Nanobody variants against a DUF1858 domain-containing protein

Target, a DUF1858 domain-containing protein from Hydrogenothermaceae: MKKITLQTTIENVLNAYPEAIKFFESKGMYCSTCKGKKHETILYSAVYYGHNPEKFLEELKEFIKKQKSPLKKVK

Starting nanobody (numbered sequentially, like the target): EVQLVESGGGQVETGGSLRLSCQASGSTSEIFMVAWFRQRPGKEREFVATIRMGNDKTTYGSSVKGRFTISRDNAKSTVYLQMNSLKPEDTAVYYCYAESRSSLSWGQGTQVTVSS

Predicted starting complex, target first:
């Protein structure tokens, strides 16, 4: 997994892991209002939407790891 | 552009208190958020506290909640970290960090050492 920190932008996360959009939407970050928010850091976005930054980052990383499960690659 | 300078680090005994300052200069009116991070020996840099400039809303890392307080003095473009009930585990380099419309900025860090 590429390094993701609280200073990583939402845009950079989505560029590397497009599937993360589902995680962000589950946290109330809906794409219809996302244009300016894609340049925001994970830290700023977490705080803006009322989430603990440490927990938010941990959950994002876990979500991305689950998308690489061997079961998801089998069709 | 924003420049950040930390001060107030030093050595203090367990149970003691210390106040860190972060002086901002440059385009300070564009700052949305200021945070403190720390890097403990052998560890990655970790979140400590943040304050949002528009409404002064604060958020704290789980290891410091209830002991540390972030605050600001808008007249002097200064953000503070009041550290109470200090423990040896709080020994770290503390970094000031700011997000603005144009940039992300880090200070050079200030050492805090908590002795038994």
């Amino acid at each position: 997994m590429k390094k993701i920190t609280l200073q990583t932008t939402i845009e950079n996360v989505l560029n590397a892991y497009p599937e993360a959009i589902k995680f962000f939407e589950s946290k109330g970050m809906y794409c219809s209002t996302c244009k300016g928010k894609k340049h925001e850091t994970i830290l700023y976005s977490a705080v803006y939407y009322g989430h603990n930054p440490e927990k938010f980052l941990e959950e994002l990383k876990e979500f991305i790891k689950k998308q690489k499960s061997p079961l998801k690659k089998v069709k | 552009e924003v420049q950040l300078v930390e001060s107030g680090g030093g050595q203090v005994e367990t149970g003691g208190s210390l106040r860190l300052s972060c002086q901002a200069s440059g385009s300070t009116s564009e700052i949305f958020m200021v945070a403190w991070f720390r890097q403990r020996p052998g560890k990655e840099r970790e979140f400590v506290a943040t304050i949002r400039m528009g409404n002064d809303k604060t958020t704290y890392g789980s290891s410091v909640k209830g002991r540390f307080t972030i605050s600001r003095d808008n007249a002097k473009s200064t953000v503070y970290l009041q550290m109470n009930s200090l423990k040896p585990e709080d020994t770290a380099v503390y970094y000031c960090y700011a997000e603005s419309r144009s940039s992300l900025s880090w200070g050079q860090g200030t050492q805090v050492t908590v002795s038994s």

All structures and binding effects here are computed predictions rather than measurements.

1. E99M ranks far lower than the starting design. In the nanobody's CDR3, Glu99 lies against the target's Thr41 and hydrogen bonds to it. With methionine there, the complex has no reliable predicted arrangement. Methionine has similar reach but lacks the carboxylate oxygens that readily accept a hydrogen bond, so losing that polar link is a plausible cause.

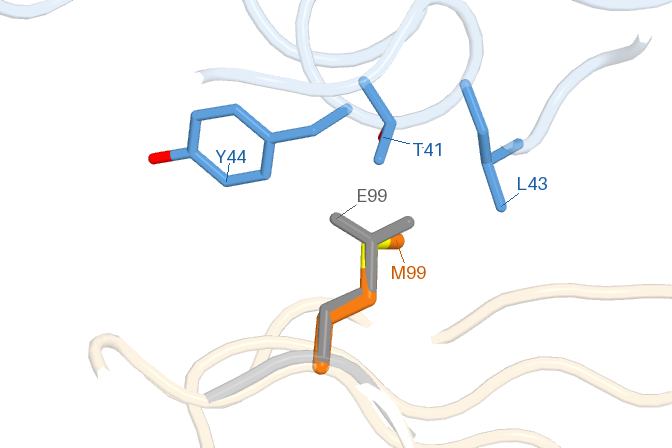
E99M overlaid on the earlier design's pose near target Thr41, Leu43 and Tyr44, with the old side chain gray, the new one orange and target residues blue. Each close-up shows one of several predicted models, with close polar atoms joined by dashes; the description keeps to bonds found in a majority of the models.

2. M33V/E99L also ranks far lower, and the way it docks is uncertain. Met33 in CDR1 normally touches the target's Leu43 and Tyr44, which the shorter valine may struggle to reach. Leucine at 99, meanwhile, cannot replace the side-chain hydrogen bond to target Thr41. The previous variant makes E99L a suspect, but the two effects cannot be separated.

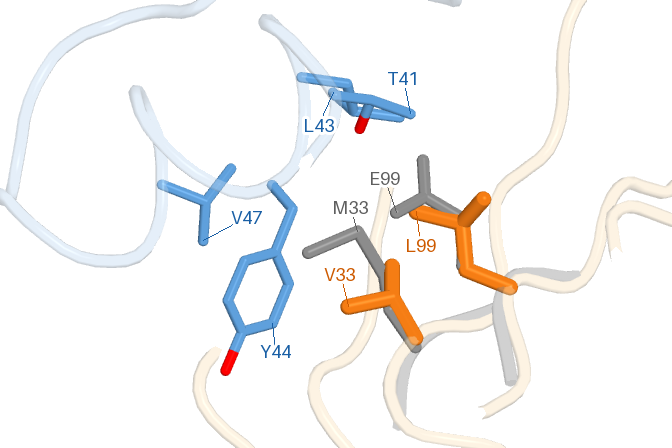
M33V/E99L overlaid on the earlier design's pose, with target Thr41, Leu43, Tyr44 and Val47.

3. With R52Y/L104P, the design ranks lower. Arg52 in CDR2 rests against the target's Tyr48, whereas the replacement tyrosine meets Tyr44 instead. In CDR3, proline gives up the contact that Leu104 makes with target Thr41, and it also restricts the loop's backbone. Either edit could be responsible.

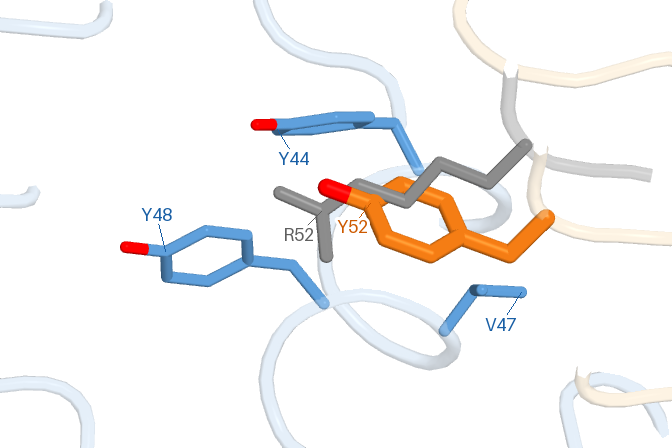
R52Y beside target Tyr44, Val47 and Tyr48.

4. F32L leaves the ranking about where it is. Phe32 in CDR1 leans on the target's Tyr44, and leucine does the same. This suggests that a nonpolar side chain is sufficient here and the aromatic ring is optional. The edit is not carried forward.

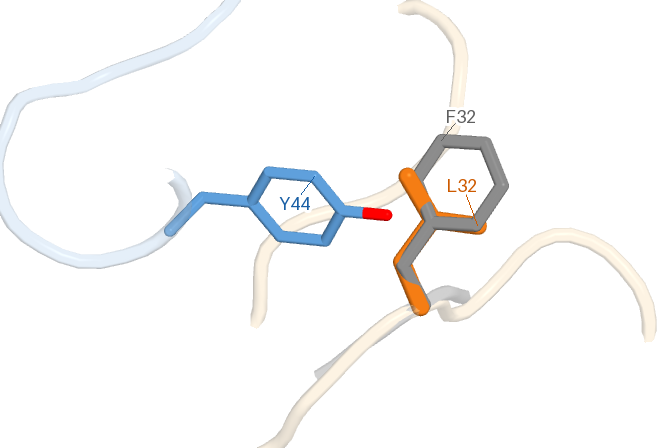
F32L next to target Tyr44.

5. Y97A ranks lower. Tyr97 in CDR3 spans the target's Gln7 and Leu43, and alanine holds on to neither. The rest of the nanobody adjusts: Phe32 picks up target Val47 and Tyr48, Arg52 moves from Tyr48 to Val47, and Leu104 leaves Thr41. Removing the ring appears to change how the binder sits, well beyond the edited position.

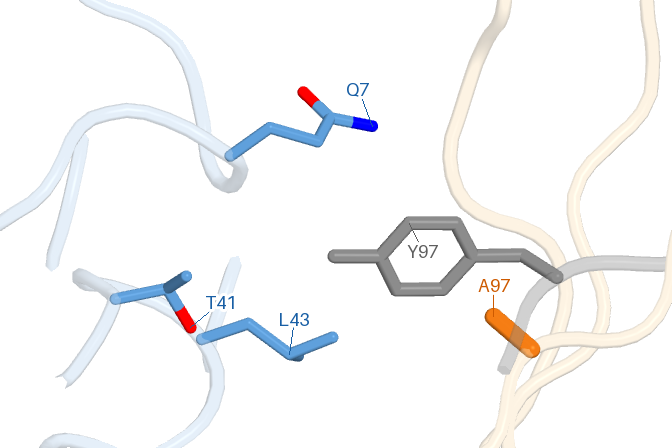
Y97A with target Gln7, Thr41 and Leu43.

6. The pair R52K/Y97W comes out lower in the ranking. Lys52 touches the target's Tyr44 and Val47 in place of Tyr48. Trp97 keeps target Gln7 and Leu43 and extends to Thr41, while the binder's Glu99 gains a hydrogen bond to the Thr41 backbone and a contact with Tyr44. These additions look favorable, so the contacts do not explain the drop or show which edit causes it.

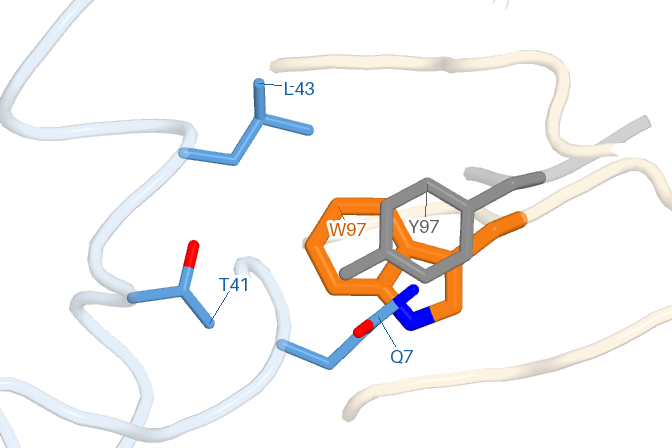
Y97W alongside target Gln7, Thr41 and Leu43.

7. R52W/E99W ranks far lower. The model cannot place this variant on the target with confidence, so there are no new contacts to interpret. Bulky indole rings replace both the arginine that touches target Tyr48 and the glutamate that bonds to Thr41. Crowding is possible, though the missing glutamate would also fit the earlier results.

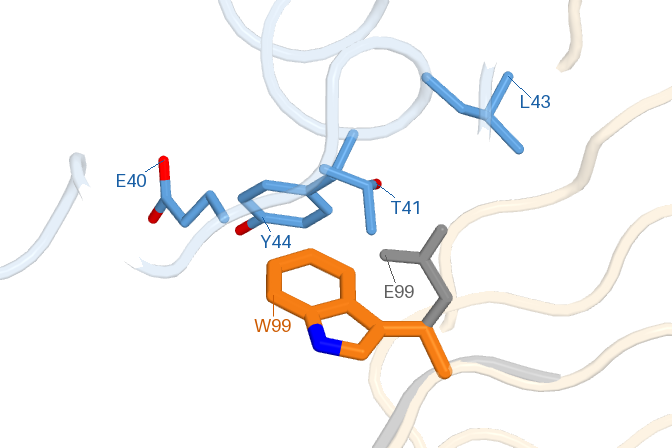
E99W superimposed on the earlier design's pose, near target Glu40, Thr41, Leu43 and Tyr44.

8. For Y97S, the ranking is essentially unchanged. Like alanine, serine loses the target's Gln7 and Leu43. The same rearrangement follows, with binder Phe32 reaching Val47 and Tyr48, Arg52 trading Tyr48 for Val47, and Leu104 releasing Thr41. The contacts do not tell us why serine fares better than alanine, but the ring is evidently not indispensable. The starting sequence remains the best design so far.

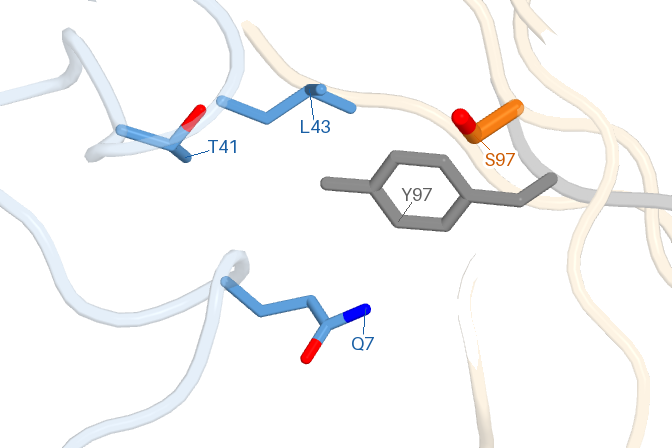
Y97S shown with target Gln7, Thr41 and Leu43.

9. Y97F ranks lower, although it removes only a hydroxyl. Phenylalanine still meets the target's Gln7 but exchanges Leu43 for Thr41. Elsewhere, binder Glu99 bonds to the Thr41 backbone and Leu104 reaches target His39. The hydroxyl may help position the ring, though the loss of Leu43 cannot be the whole explanation, since serine loses it too without a penalty.

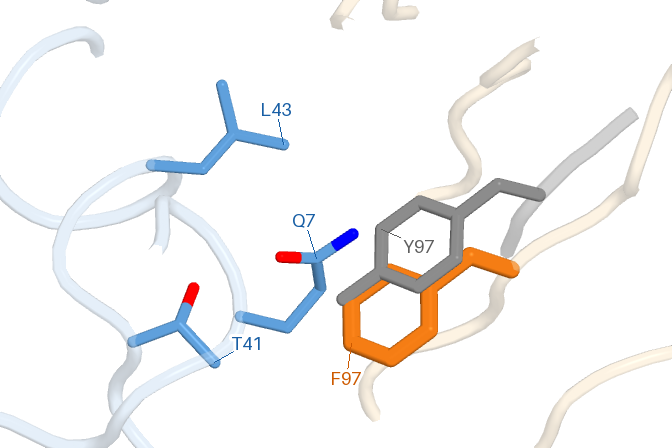
Y97F near target Gln7, Thr41 and Leu43.

10. E99F drops far down the ranking, with no dependable binding geometry predicted. Phenylalanine offers a broad nonpolar face but cannot reproduce glutamate's hydrogen bond to the target's Thr41. Flexible, branched and aromatic replacements have all given this result, two of them as single edits. The likeliest reading is that this spot needs glutamate's polar tip, and extra hydrophobic surface is no substitute.

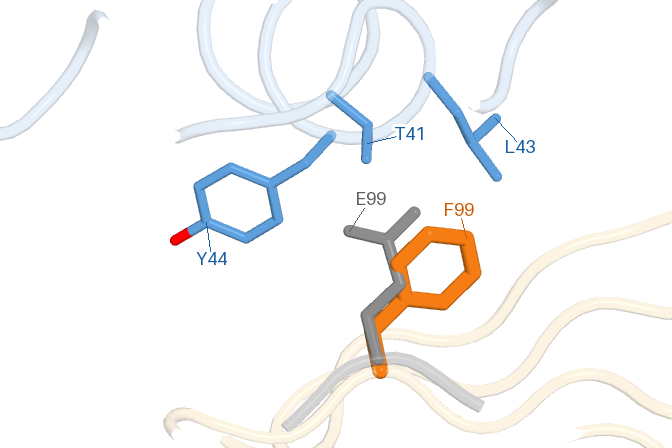
E99F placed on the earlier design's pose, with target Thr41, Leu43 and Tyr44.

11. Y97L ranks far lower. Tyrosine's contacts with the target's Gln7 and Leu43 give way to a complex too uncertain to read. Leucine might seem a natural partner for Leu43, but its branched shape differs from a flat ring, and it offers nothing polar to Gln7. Hydrophobicity alone does not seem to satisfy position 97.

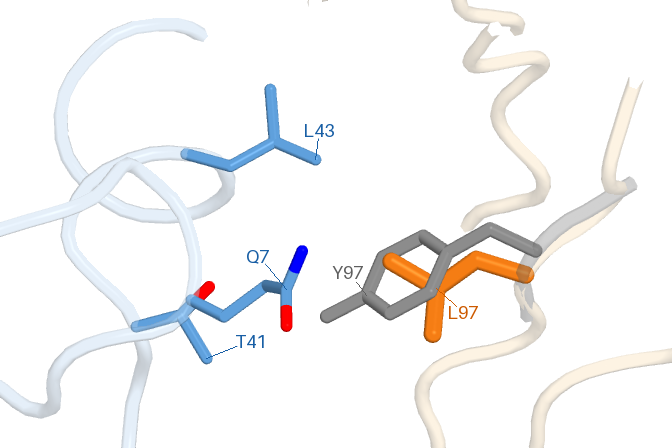
Y97L and target residues Gln7, Thr41 and Leu43.

12. On its own, Y97W ranks lower. As in variant 6, the larger ring retains the target's Gln7 and Leu43 and adds Thr41, and binder Glu99 bonds to the Thr41 backbone. Tryptophan is therefore enough to cause a drop without R52K, whose own effect stays unclear. The contacts give no obvious reason, and touching more of the target is no guarantee of stronger predicted binding.

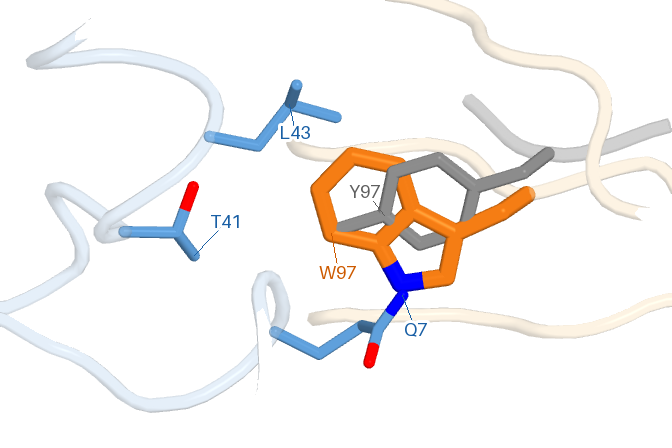
Y97W as a single edit, with target Gln7, Thr41 and Leu43.

13. R52M ranks higher and becomes the best design so far. Where arginine touches only the target's Tyr48, methionine lies across Tyr44, Val47 and Tyr48. The binder's Lys57 also gains a hydrogen bond to the Val47 backbone. These target residues form a largely nonpolar helix face, which probably suits a flexible, uncharged chain better than one ending in a charged group that prefers water.

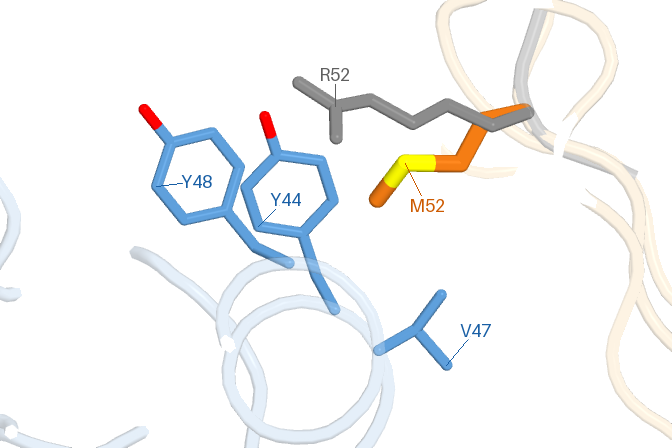
R52M against target Tyr44, Val47 and Tyr48.

14. Adding T59F to the R52M design lifts the ranking again, and both edits are carried forward. Thr59 in CDR2 reaches only the target's Pro53. Phenylalanine keeps that contact and covers Val47 and the adjoining loop of Gly50, His51 and Asn52. Binder Met33 also gains Val47, Ser62 adds a hydrogen bond to target Glu54, and binder Glu46 no longer sits near that like-charged residue. In exchange, binder Phe47 loses Glu54 and Lys57 loses its bond to Val47. The ring probably helps by covering surface that threonine is too small to reach, though the changes around Glu54 may contribute.

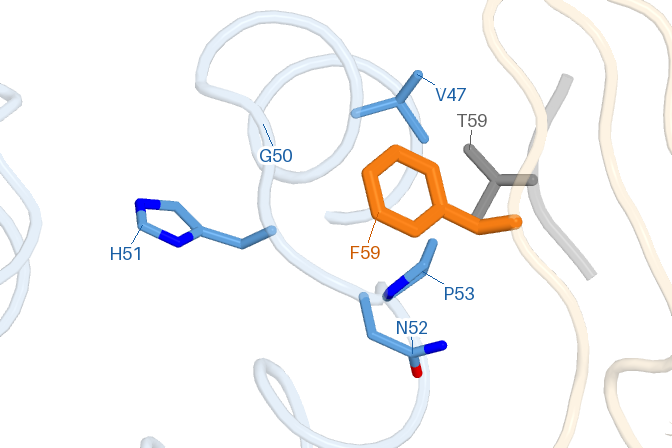
T59F with target Val47, Gly50, His51, Asn52 and Pro53.

15. S102R ranks about level with the best design so far. Neither serine nor arginine at this CDR3 position makes a lasting contact with the target. A long, charged side chain presumably adds little when it has no partner, and Ser102 stays.

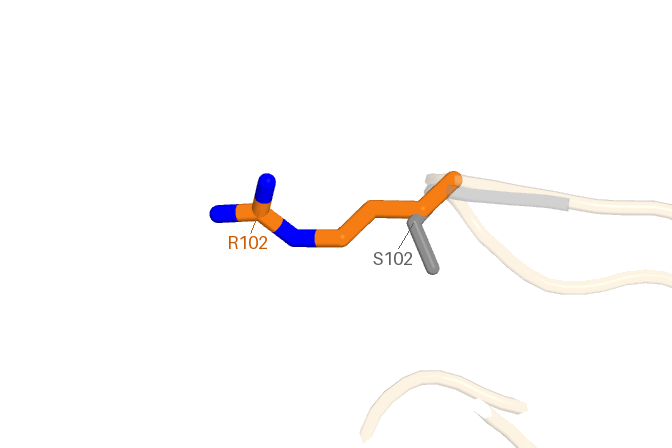
S102R, with no target residue near enough to be drawn.

16. Y97N ranks far below the R52M/T59F design. Asparagine does not maintain tyrosine's contacts with the target's Gln7 and Leu43, and the losses spread: binder Phe37 leaves Leu6, Phe47 leaves Pro53, and Phe59 leaves Gly50. There are gains too, with Phe47 meeting target Glu54 and Glu99 engaging Tyr44 and the Thr41 backbone. The binder seems to shift into a poorer fit. Serine's tolerance on the starting design evidently does not mean that any small polar residue will do.

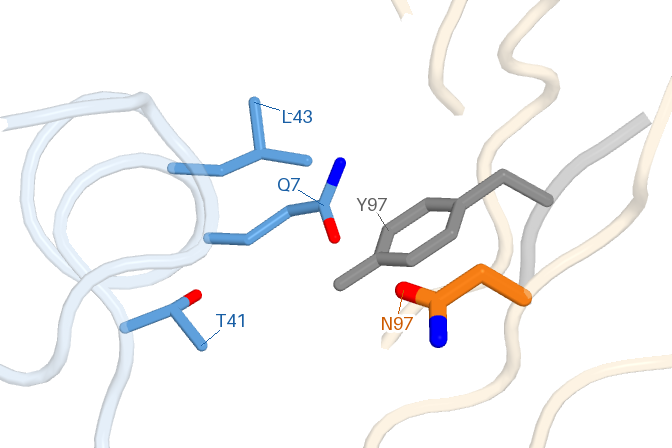
Y97N beside target Gln7, Thr41 and Leu43.

17. F32L/M33L ranks higher than the R52M/T59F design, and both CDR1 edits are kept. Leu32 preserves the contact with the target's Tyr44. Leu33 touches only Leu43, whereas methionine also reaches Tyr44 and Val47, so the contacts do not account for the gain. A less flexible leucine may fit Leu43 more neatly while Met52 and Phe59 cover the neighboring surface. F32L alone was neutral, but that was on a different background, so M33L cannot be given sole credit.

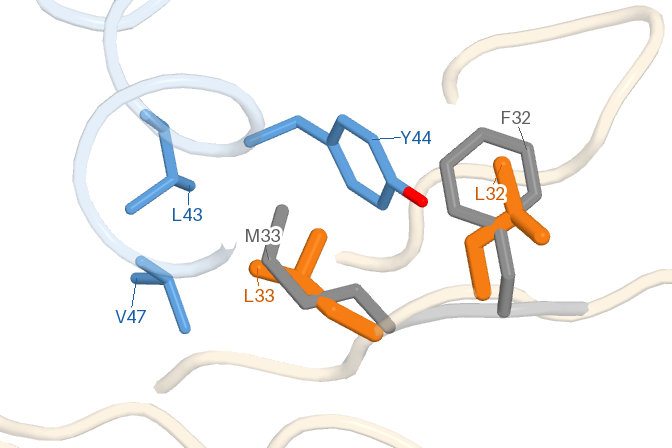
F32L/M33L with target Leu43, Tyr44 and Val47.

The best design overall carries F32L/M33L/R52M/T59F. It ranks far higher than the start, and its interface is predicted with confidence.

Final sequence: EVQLVESGGGQVETGGSLRLSCQASGSTSEILLVAWFRQRPGKEREFVATIMMGNDKTFYGSSVKGRFTISRDNAKSTVYLQMNSLKPEDTAVYYCYAESRSSLSWGQGTQVTVSS

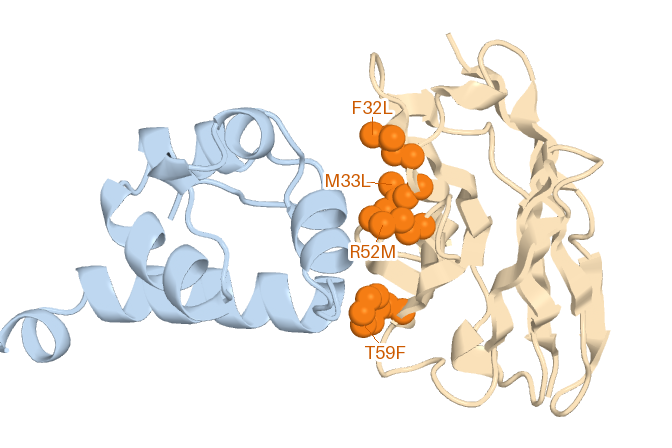
The whole final complex, with the target pale blue, the binder pale orange and the side chains that differ from the start as orange spheres.

The predictions favor nonpolar coverage of the target's helix face at Leu43, Tyr44, Val47 and Tyr48, supplied by the binder's Leu32, Leu33 and flexible Met52. They also favor an aromatic ring at binder position 59, reaching from target Val47 across to Pro53.

In CDR3, they favor keeping Glu99 for its hydrogen bond to target Thr41, with Leu104 alongside, and Tyr97 against Gln7 and Leu43. The framework contributes as well, although these positions were not varied. Binder Phe37, Phe47 and Trp106 between them cover target Leu6, Gln7, Leu43 and Pro53. Binder Glu44 forms a salt bridge with target Lys3, the Tyr60 backbone bonds to Asn52, and Ser62 bonds to Glu54.

The main things to avoid are hydrophobic replacements for Glu99 and swaps at Tyr97, where only serine holds level and even other aromatics rank lower. Added charge at position 102, which has no steady partner on the target, brings no predicted benefit.